Client: The target is an XRE family transcriptional regulator from Thermoanaerobacter: MDGFYSDLEAFGEELKNIRKSLGLSQSDVTEQVFISRDTLRKFENGKVIPKQETLDLLSHLYECKSIASSSHSQTRGTVPFI

The starting binder is a nanobody, numbered sequentially along its chain: QVQLVESGGGLVQPGGSLRLSCAASGISFRYFFAGWYRQAPGKQRELVARSLSERLTIYADSVKGRFTISRDNDKSTVYLQMNSLKPEDTAVYYCNIFYFSEDDDSIRASWGQGTQVTVSS

Predicted starting complex, target first:
């Protein structure tokens, strides 16, 4: 197998793994962040470099979802606005 | 370029604790995903813990409840607190950071050289 991985491809895989570990579909993400599912897929496959602004929005979303999932006083899928 | 210096590894008995540190230095260290990976002899490198932010942390199932990743943004340092260590945790531990480099407008990865953790009586 003659494959190589760029830093961008490795980053995309990490981003995908974070989303999956939070139980989110690509659609769950794109409903909260103004990008298309195709664009998110390209980020996660290392085809397109996300702008810092977009990374900040994704990080914020994933942080909120992680906090909600760790609290027993909140149900999964219902996230209070902060 | 961001450079990573790992420390804190060593030999410890089962049930013991170690704290790994990964100090980052560089010319434009703004925002980063950070992770700790490990590689045992004869095995593939595997994710141990990943931090996207102070509150967004994800762990391999084998270490949940025992390991804690944290960061100190003022010191540009990422930590891995390892408690209740088991012989199965014996590996070389690597820290990894992804960051956006404005100098070449790209995502860059940086890896530490690795620090040995050995859990044996």
């Amino acid at each position: 197998m003659d494959g190589f991985y760029s830093d961008l491809e490795a980053f995309g895989e990490e981003l995908k793994n974070i989303r999956k570990s939070l139980g989110l579909s690509q659609s769950d993400v794109t409903e909260q962040v103004f990008i298309s599912r195709d664009t998110l897929r390209k980020f996660e496959n290392g085809k397109v470099i996300p702008k810092q602004e977009t990374l900040d929005l994704l990080s914020h979303l994933y942080e909120c979802k992680s906090i909600a999932s760790s609290s027993h006083s909140q149900t999964r899928g219902t996230v209070p606005f902060i | 370029q961001v450079q990573l210096v790992e420390s804190g590894g060593g030999l410890v008995q089962p049930g013991g604790s170690l704290r790994l540190s990964c100090a980052a230095s560089g010319i434009s260290f703004r925002y980063f995903f950070a992770g700790w990976y490990r590689q045992a002899p004869g095995k593939q490198r595997e994710l141990v813990a990943r931090s996207l932010s102070e509150r967004l942390t994800i762990y391999a199932d084998s270490v949940k409840g025992r390991f804690t990743i944290s960061r100190d943004n003022d010191k540009s340092t990422v930590y891995l607190q390892m408690n209740s260590l088991k012989p199965e945790d014996t590996a070389v531990y690597y820290c990894n950071i992804f960051y956006f480099s404005e100098d070449d407008d790209s995502i860059r990865a940086s890896w530490g050289q690795g620090t040995q953790v050995t859990v044996s009586s």

What is the site like?

Consultant: It is mostly helical, with the target's hydrophobic Phe11, Leu15 and Ile18 lying among acidic residues such as Asp7, Glu14 and Glu63. Every structure and effect on binding here is computed, not measured.

Client: In CDR2, the binder's Arg55 rests against the target's Glu63. How would binding shift with R55K?

Consultant: It would probably not shift. Lysine keeps the positive charge and the contact, and the starting design remains the current lead.

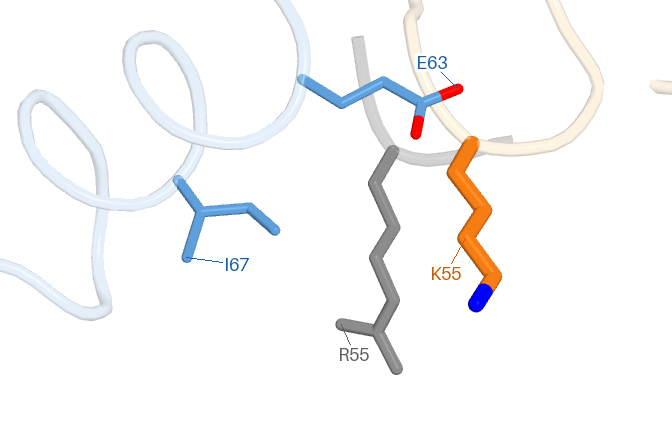
R55K near the target's Glu63 and Ile67, with the old side chain gray, the new one orange and target residues blue. These views use one predicted model apiece and draw its polar contacts as dashes; the text follows the consensus of the predictions, so the two can differ.

Client: Phe33 in CDR1 packs against the target's Phe11, Leu15 and Ile18. Is F33D tolerated?

Consultant: No, predicted affinity falls, and no reliable pose emerges. A carboxylate probably suits this hydrophobic patch poorly.

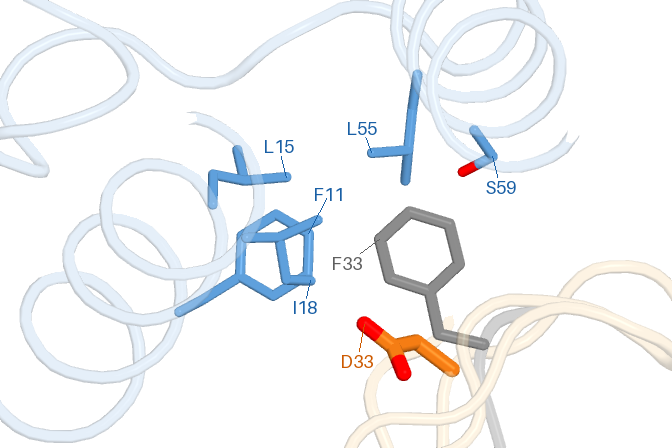
F33D with the target's Phe11, Leu15 and Ile18.

Client: Tyr31 in CDR1 grazes the target's Gln52 and Asp56. Does Y31S tighten or loosen the modelled complex?

Consultant: Neither. Serine hydrogen-bonds to Gln52, perhaps trading one modest contact for another, and the mutation is not kept.

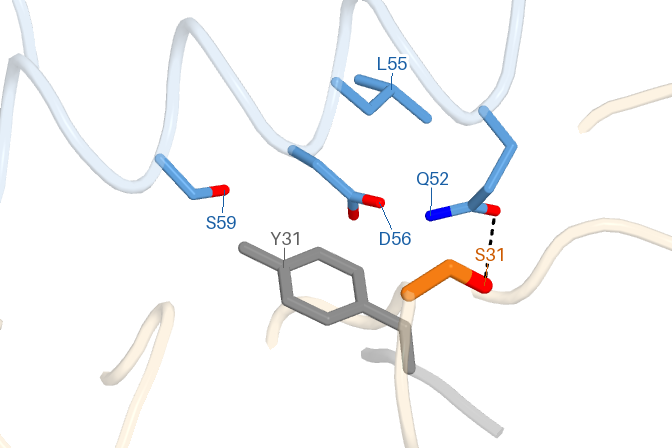
Y31S near the target's Gln52 and Asp56.

Client: Phe100 in CDR3 only brushes the target's Ile49 and Gln52. Does F100R favour binding?

Consultant: The prediction favours it, and this becomes the current lead. The pose shifts, with arginine packing against Gln52 and hydrogen-bonding to both that residue and the backbone of the target's Pro50. Its long, flexible side chain apparently reaches polar partners that phenylalanine cannot use.

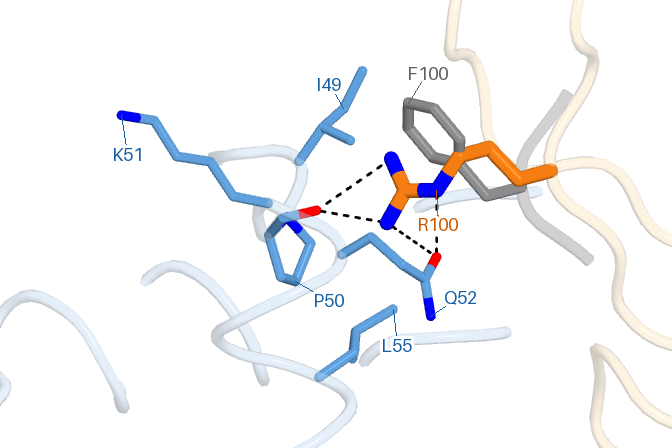
F100R with the target's Ile49, Pro50 and Gln52.

Client: With Arg100 now holding the target's Pro50 and Gln52, would R100V mature affinity?

Consultant: No, predicted affinity erodes sharply, leaving no trustworthy pose. Valine's short, nonpolar side chain cannot supply those hydrogen bonds, which likely contributes.

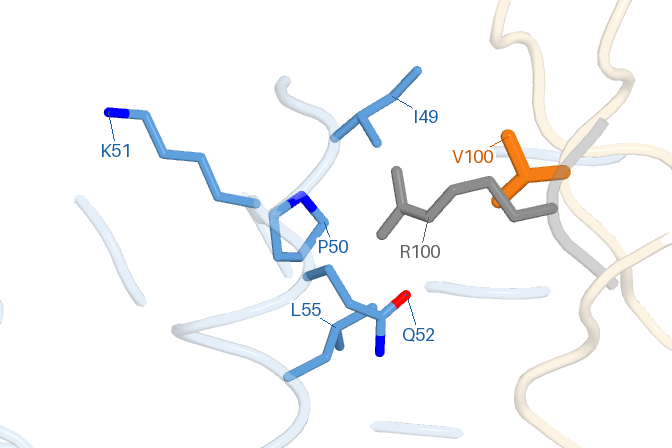
R100V with the target's Pro50 and Gln52.

Client: Leu56 in CDR2 contacts the target's Tyr62 and Glu63, while Phe98 in CDR3 covers its Ala10, Phe11 and Glu14. How would binding shift with L56R/F98L?

Consultant: It would likely weaken greatly, and the binder's placement becomes uncertain. Two hydrophobic contacts change together, so neither mutation can be blamed alone.

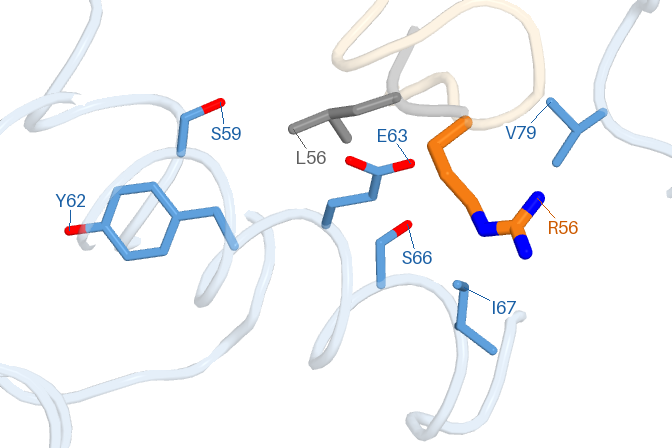
L56R near the target's Tyr62 and Glu63.

Client: Leu52 in CDR2 sits on the target's Ile18. Is L52Y tolerated?

Consultant: Yes, and predicted affinity even improves, so it joins F100R in the current lead. Tyrosine keeps Ile18 while packing against and hydrogen-bonding to the target's Glu14. A ring with a hydroxyl seems suited to this boundary between hydrophobic and charged surface. The binder's Phe33 also picks up Glu14, and its Ile107 the target's Ile49, though Leu56 lets go of Glu63.

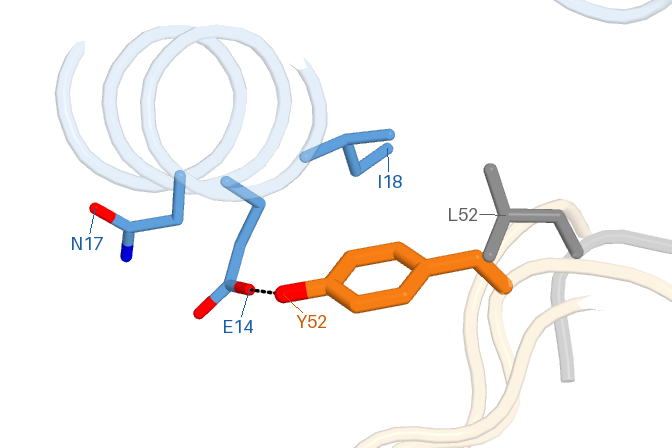
L52Y with the target's Glu14 and Ile18.

Client: Arg100 bonds to the target's Pro50 and Gln52, and Ala109 in CDR3 meets its Asp7 through packing and a backbone hydrogen bond. Does R100Y/A109E tighten or loosen the modelled complex?

Consultant: It loosens it greatly, with no dependable pose. Losing arginine's bonds or placing an acid beside Asp7 could each be responsible.

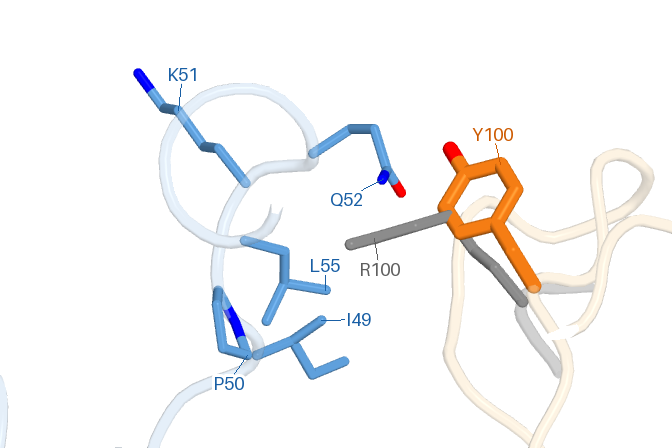
R100Y, laid onto the earlier design's pose, near the target's Pro50 and Gln52.

Client: Arg50 in CDR2 packs against the target's Glu14 and forms a salt bridge with it. Does R50L favour binding?

Consultant: The prediction disfavours it. Leucine touches the target's Ile18 instead, which apparently cannot repay the lost charge pairing.

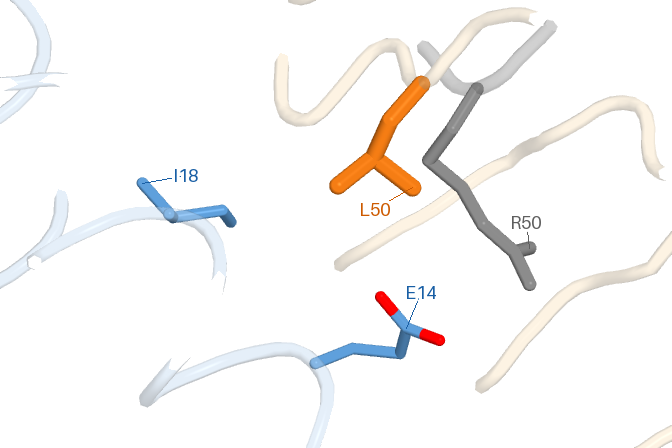
R50L with the target's Glu14 and Ile18.

Client: Would R50K, at that same salt bridge, mature affinity?

Consultant: No, predicted affinity stays flat, and Arg50 is retained. Lysine preserves the packing and the bridge, suggesting that positive charge is what counts. The binder's framework Tyr37 loses its hydrogen bond to Glu14, while Arg55 gains contact with the target's Glu63.

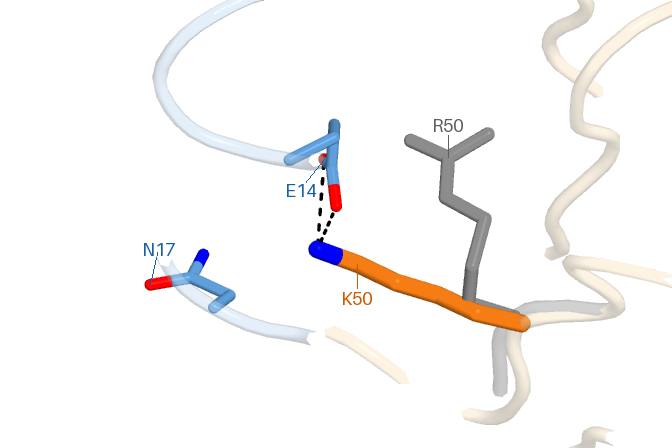
R50K with the target's Glu14 and Asn17.

Client: Ala109 lies against the target's Asp7. How would binding shift with A109V?

Consultant: It would probably not shift, so alanine stays. Valine keeps the packing and the backbone hydrogen bond, which needs no particular side chain. Tyr37 again loses its bond to the target's Glu14, at no apparent cost.

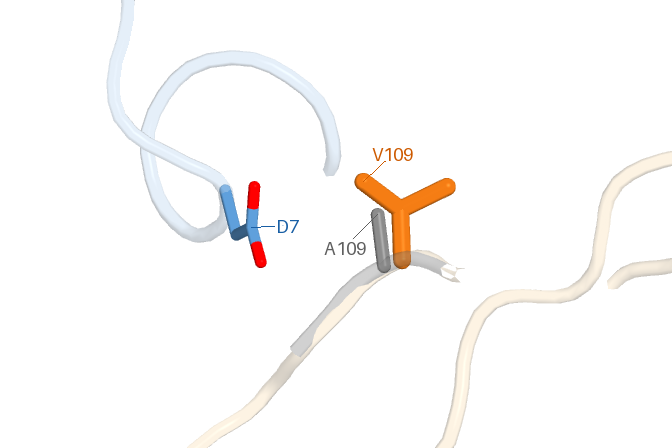
A109V beside the target's Asp7.

Client: Phe98 covers the target's Ala10, Phe11 and Glu14. Is F98H tolerated?

Consultant: No, much of the predicted affinity is lost. Histidine still touches Ala10 and Phe11 and hydrogen-bonds to Glu14, but a smaller, polar ring is probably a poor substitute for hydrophobic packing.

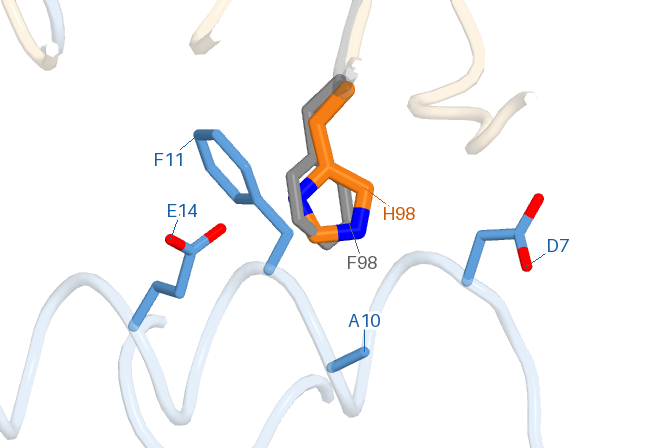
F98H with the target's Ala10, Phe11 and Glu14.

Client: In the current lead, Arg55 lies against the target's Ile67. Does R55K tighten or loosen this modelled complex?

Consultant: Neither, and it is set aside. Lysine only skims the target's Glu63, Ser66 and Ile67, while the binder's Trp111 picks up the target's Met1. The position seems peripheral.

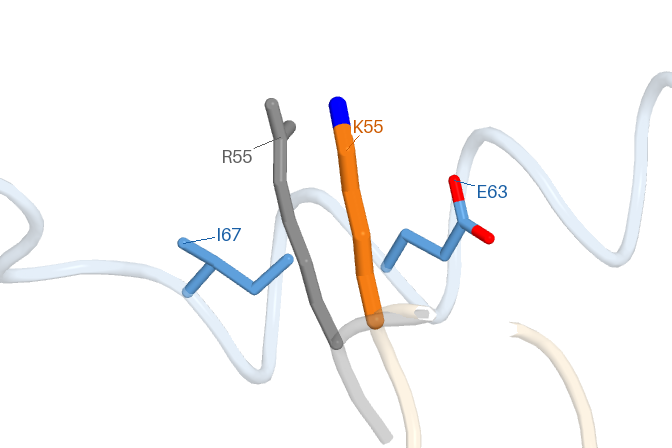
R55K near the target's Glu63 and Ile67.

Client: Does F98M, replacing the ring on the target's Ala10, Phe11 and Glu14, favour binding?

Consultant: The prediction disfavours it. Methionine reaches all three, but the binder's Tyr37 loses its bond to Glu14, and Arg100 its packing on the target's Gln52. Hydrophobicity alone seems insufficient without phenylalanine's flat, rigid shape.

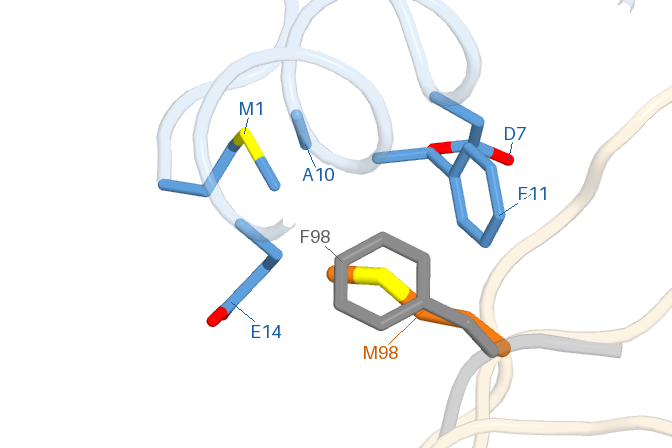
F98M with the target's Ala10, Phe11 and Glu14.

Client: Arg108 in CDR3 grazes the target's Asp7, which Ala109 packs against and bonds to. Would R108G/A109K mature affinity?

Consultant: No, predicted affinity erodes. Both positions keep their Asp7 contacts, but lysine forms no salt bridge, the pose shifts, and Tyr37 loses its bond to the target's Glu14. Glycine may loosen the loop, though the two effects cannot be separated.

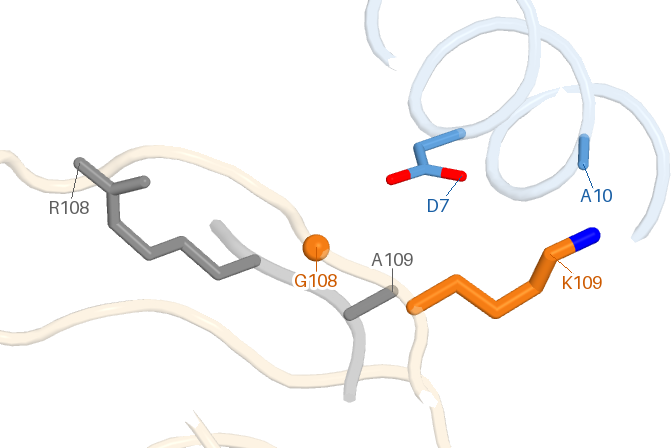
R108G/A109K near the target's Asp7 and Ala10.

Client: Phe33 now touches the target's Phe11, Glu14 and Ile18, and Ile107 in CDR3 touches its Leu8, Phe11 and Ile49. How would binding shift with F33L/I107L?

Consultant: It would likely weaken greatly. Leu107 keeps the same partners, while Leu33 loses Ile18, which the binder's Leu56 now touches. A poorer fit around Phe11 is plausible, but either mutation could cause it.

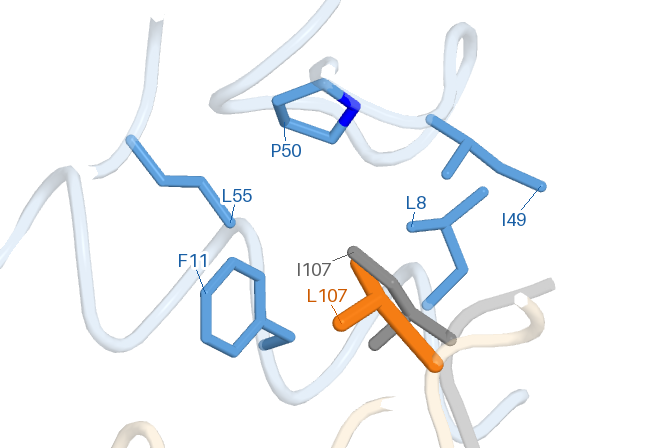
I107L with the target's Leu8, Phe11 and Ile49.

Client: Is F98W tolerated where Phe98 meets the target's Ala10, Phe11 and Glu14?

Consultant: No, predicted affinity drops steeply. Tryptophan swaps Glu14 for the target's Asp7. The binder's Ile107 loses the target's Leu8, and Ala109 stops packing on Asp7, although Arg55 gains Glu63. The larger ring probably crowds its CDR3 neighbours.

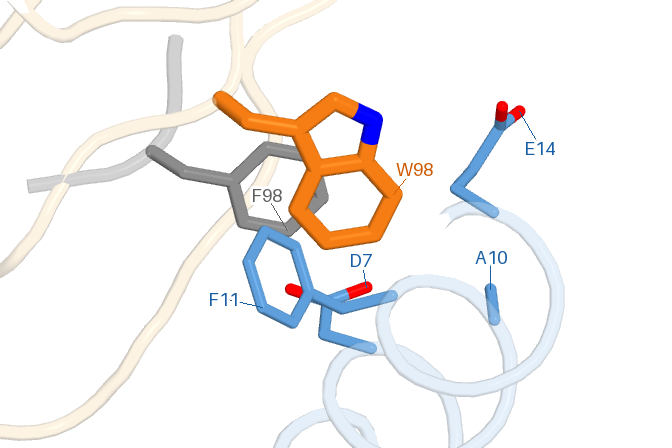
F98W with the target's Asp7, Ala10, Phe11 and Glu14.

Client: Phe33 contacts the target's Phe11, Glu14 and Ile18, and Glu54 in CDR2 just brushes its Glu63. Does F33H/E54D tighten or loosen the modelled complex?

Consultant: It loosens it. Histidine keeps Phe11 and Glu14, adding a hydrogen bond to the latter, but loses Ile18. Asp54 has no lasting target contact. Reduced hydrophobic cover may be the cause, though neither mutation is tested alone.

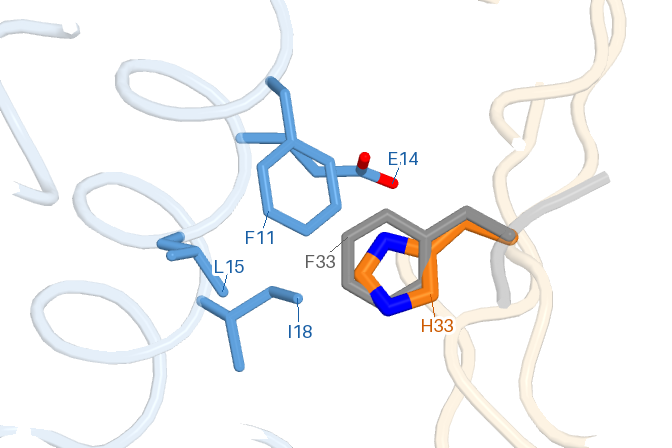
F33H with the target's Phe11, Glu14 and Ile18.

Client: Phe32 in CDR1 packs against the target's Phe11, Gln52 and Leu55, and Arg55 against its Ile67. Does F32L/R55K favour binding?

Consultant: The prediction favours it, giving a new current lead. Leu32 keeps Phe11 and Leu55 but releases Gln52, and Lys55 meets the target's Glu63. The pose shifts, and the binder's Arg30 now packs on Gln52 and forms a salt bridge with the target's Asp56, while Tyr37 loses its bond to Glu14. The smaller leucine may make room for this. R55K alone was neutral earlier, but F32L is never tested separately, so the gain belongs to the pair.

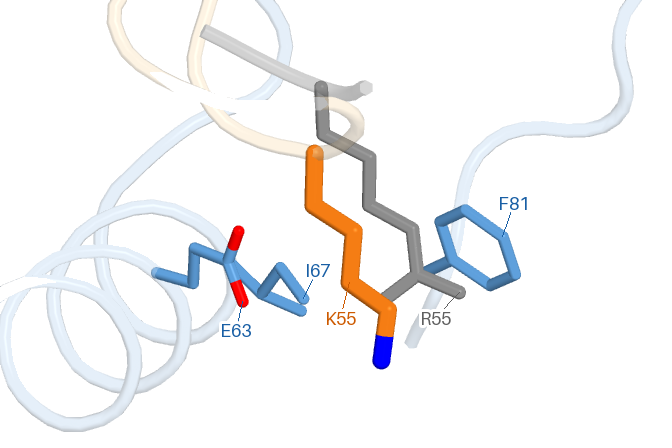
R55K with the target's Glu63, Ile67 and Phe81.

Client: Which design is best overall?

Consultant: That one, F32L/L52Y/R55K/F100R. It has a confidently modelled interface and is predicted to bind far better than the starting design: QVQLVESGGGLVQPGGSLRLSCAASGISFRYLFAGWYRQAPGKQRELVARSYSEKLTIYADSVKGRFTISRDNDKSTVYLQMNSLKPEDTAVYYCNIFYRSEDDDSIRASWGQGTQVTVSS

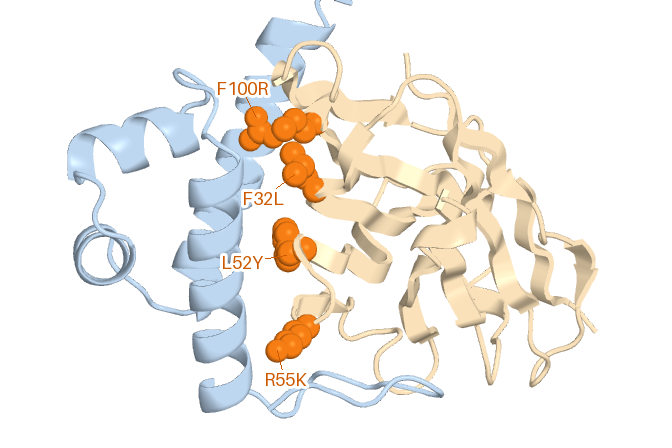
The whole final complex, with the target pale blue, the binder pale orange and side chains that differ from the start as orange spheres.

Client: What does this target want from a binder?

Consultant: The predictions favour a closely fitted hydrophobic core around the target's Phe11, supplied by the binder's Leu32, Phe33, Phe98 and Ile107. Phenylalanine does best among the residues tried at 33 and 98.

Around that core, they favour polar partners with enough reach. The target's Glu14 suits arginine or lysine at binder position 50 and tyrosine at 52, which also covers the target's Ile18. The target's Pro50 backbone and Gln52 suit arginine at 100, and its Asp56 pairs with the binder's Arg30 in the final model. Binder positions 31, 55 and 109 accept the modest single substitutions tried, and Tyr37's hydrogen bond appears dispensable.

The predictions argue against an acid at 33, a polar, flexible or bulkier replacement at 98, removing the charge at 50, and a short hydrophobic residue at 100. An extra hydrogen bond does not appear to make up for poorer packing in the core.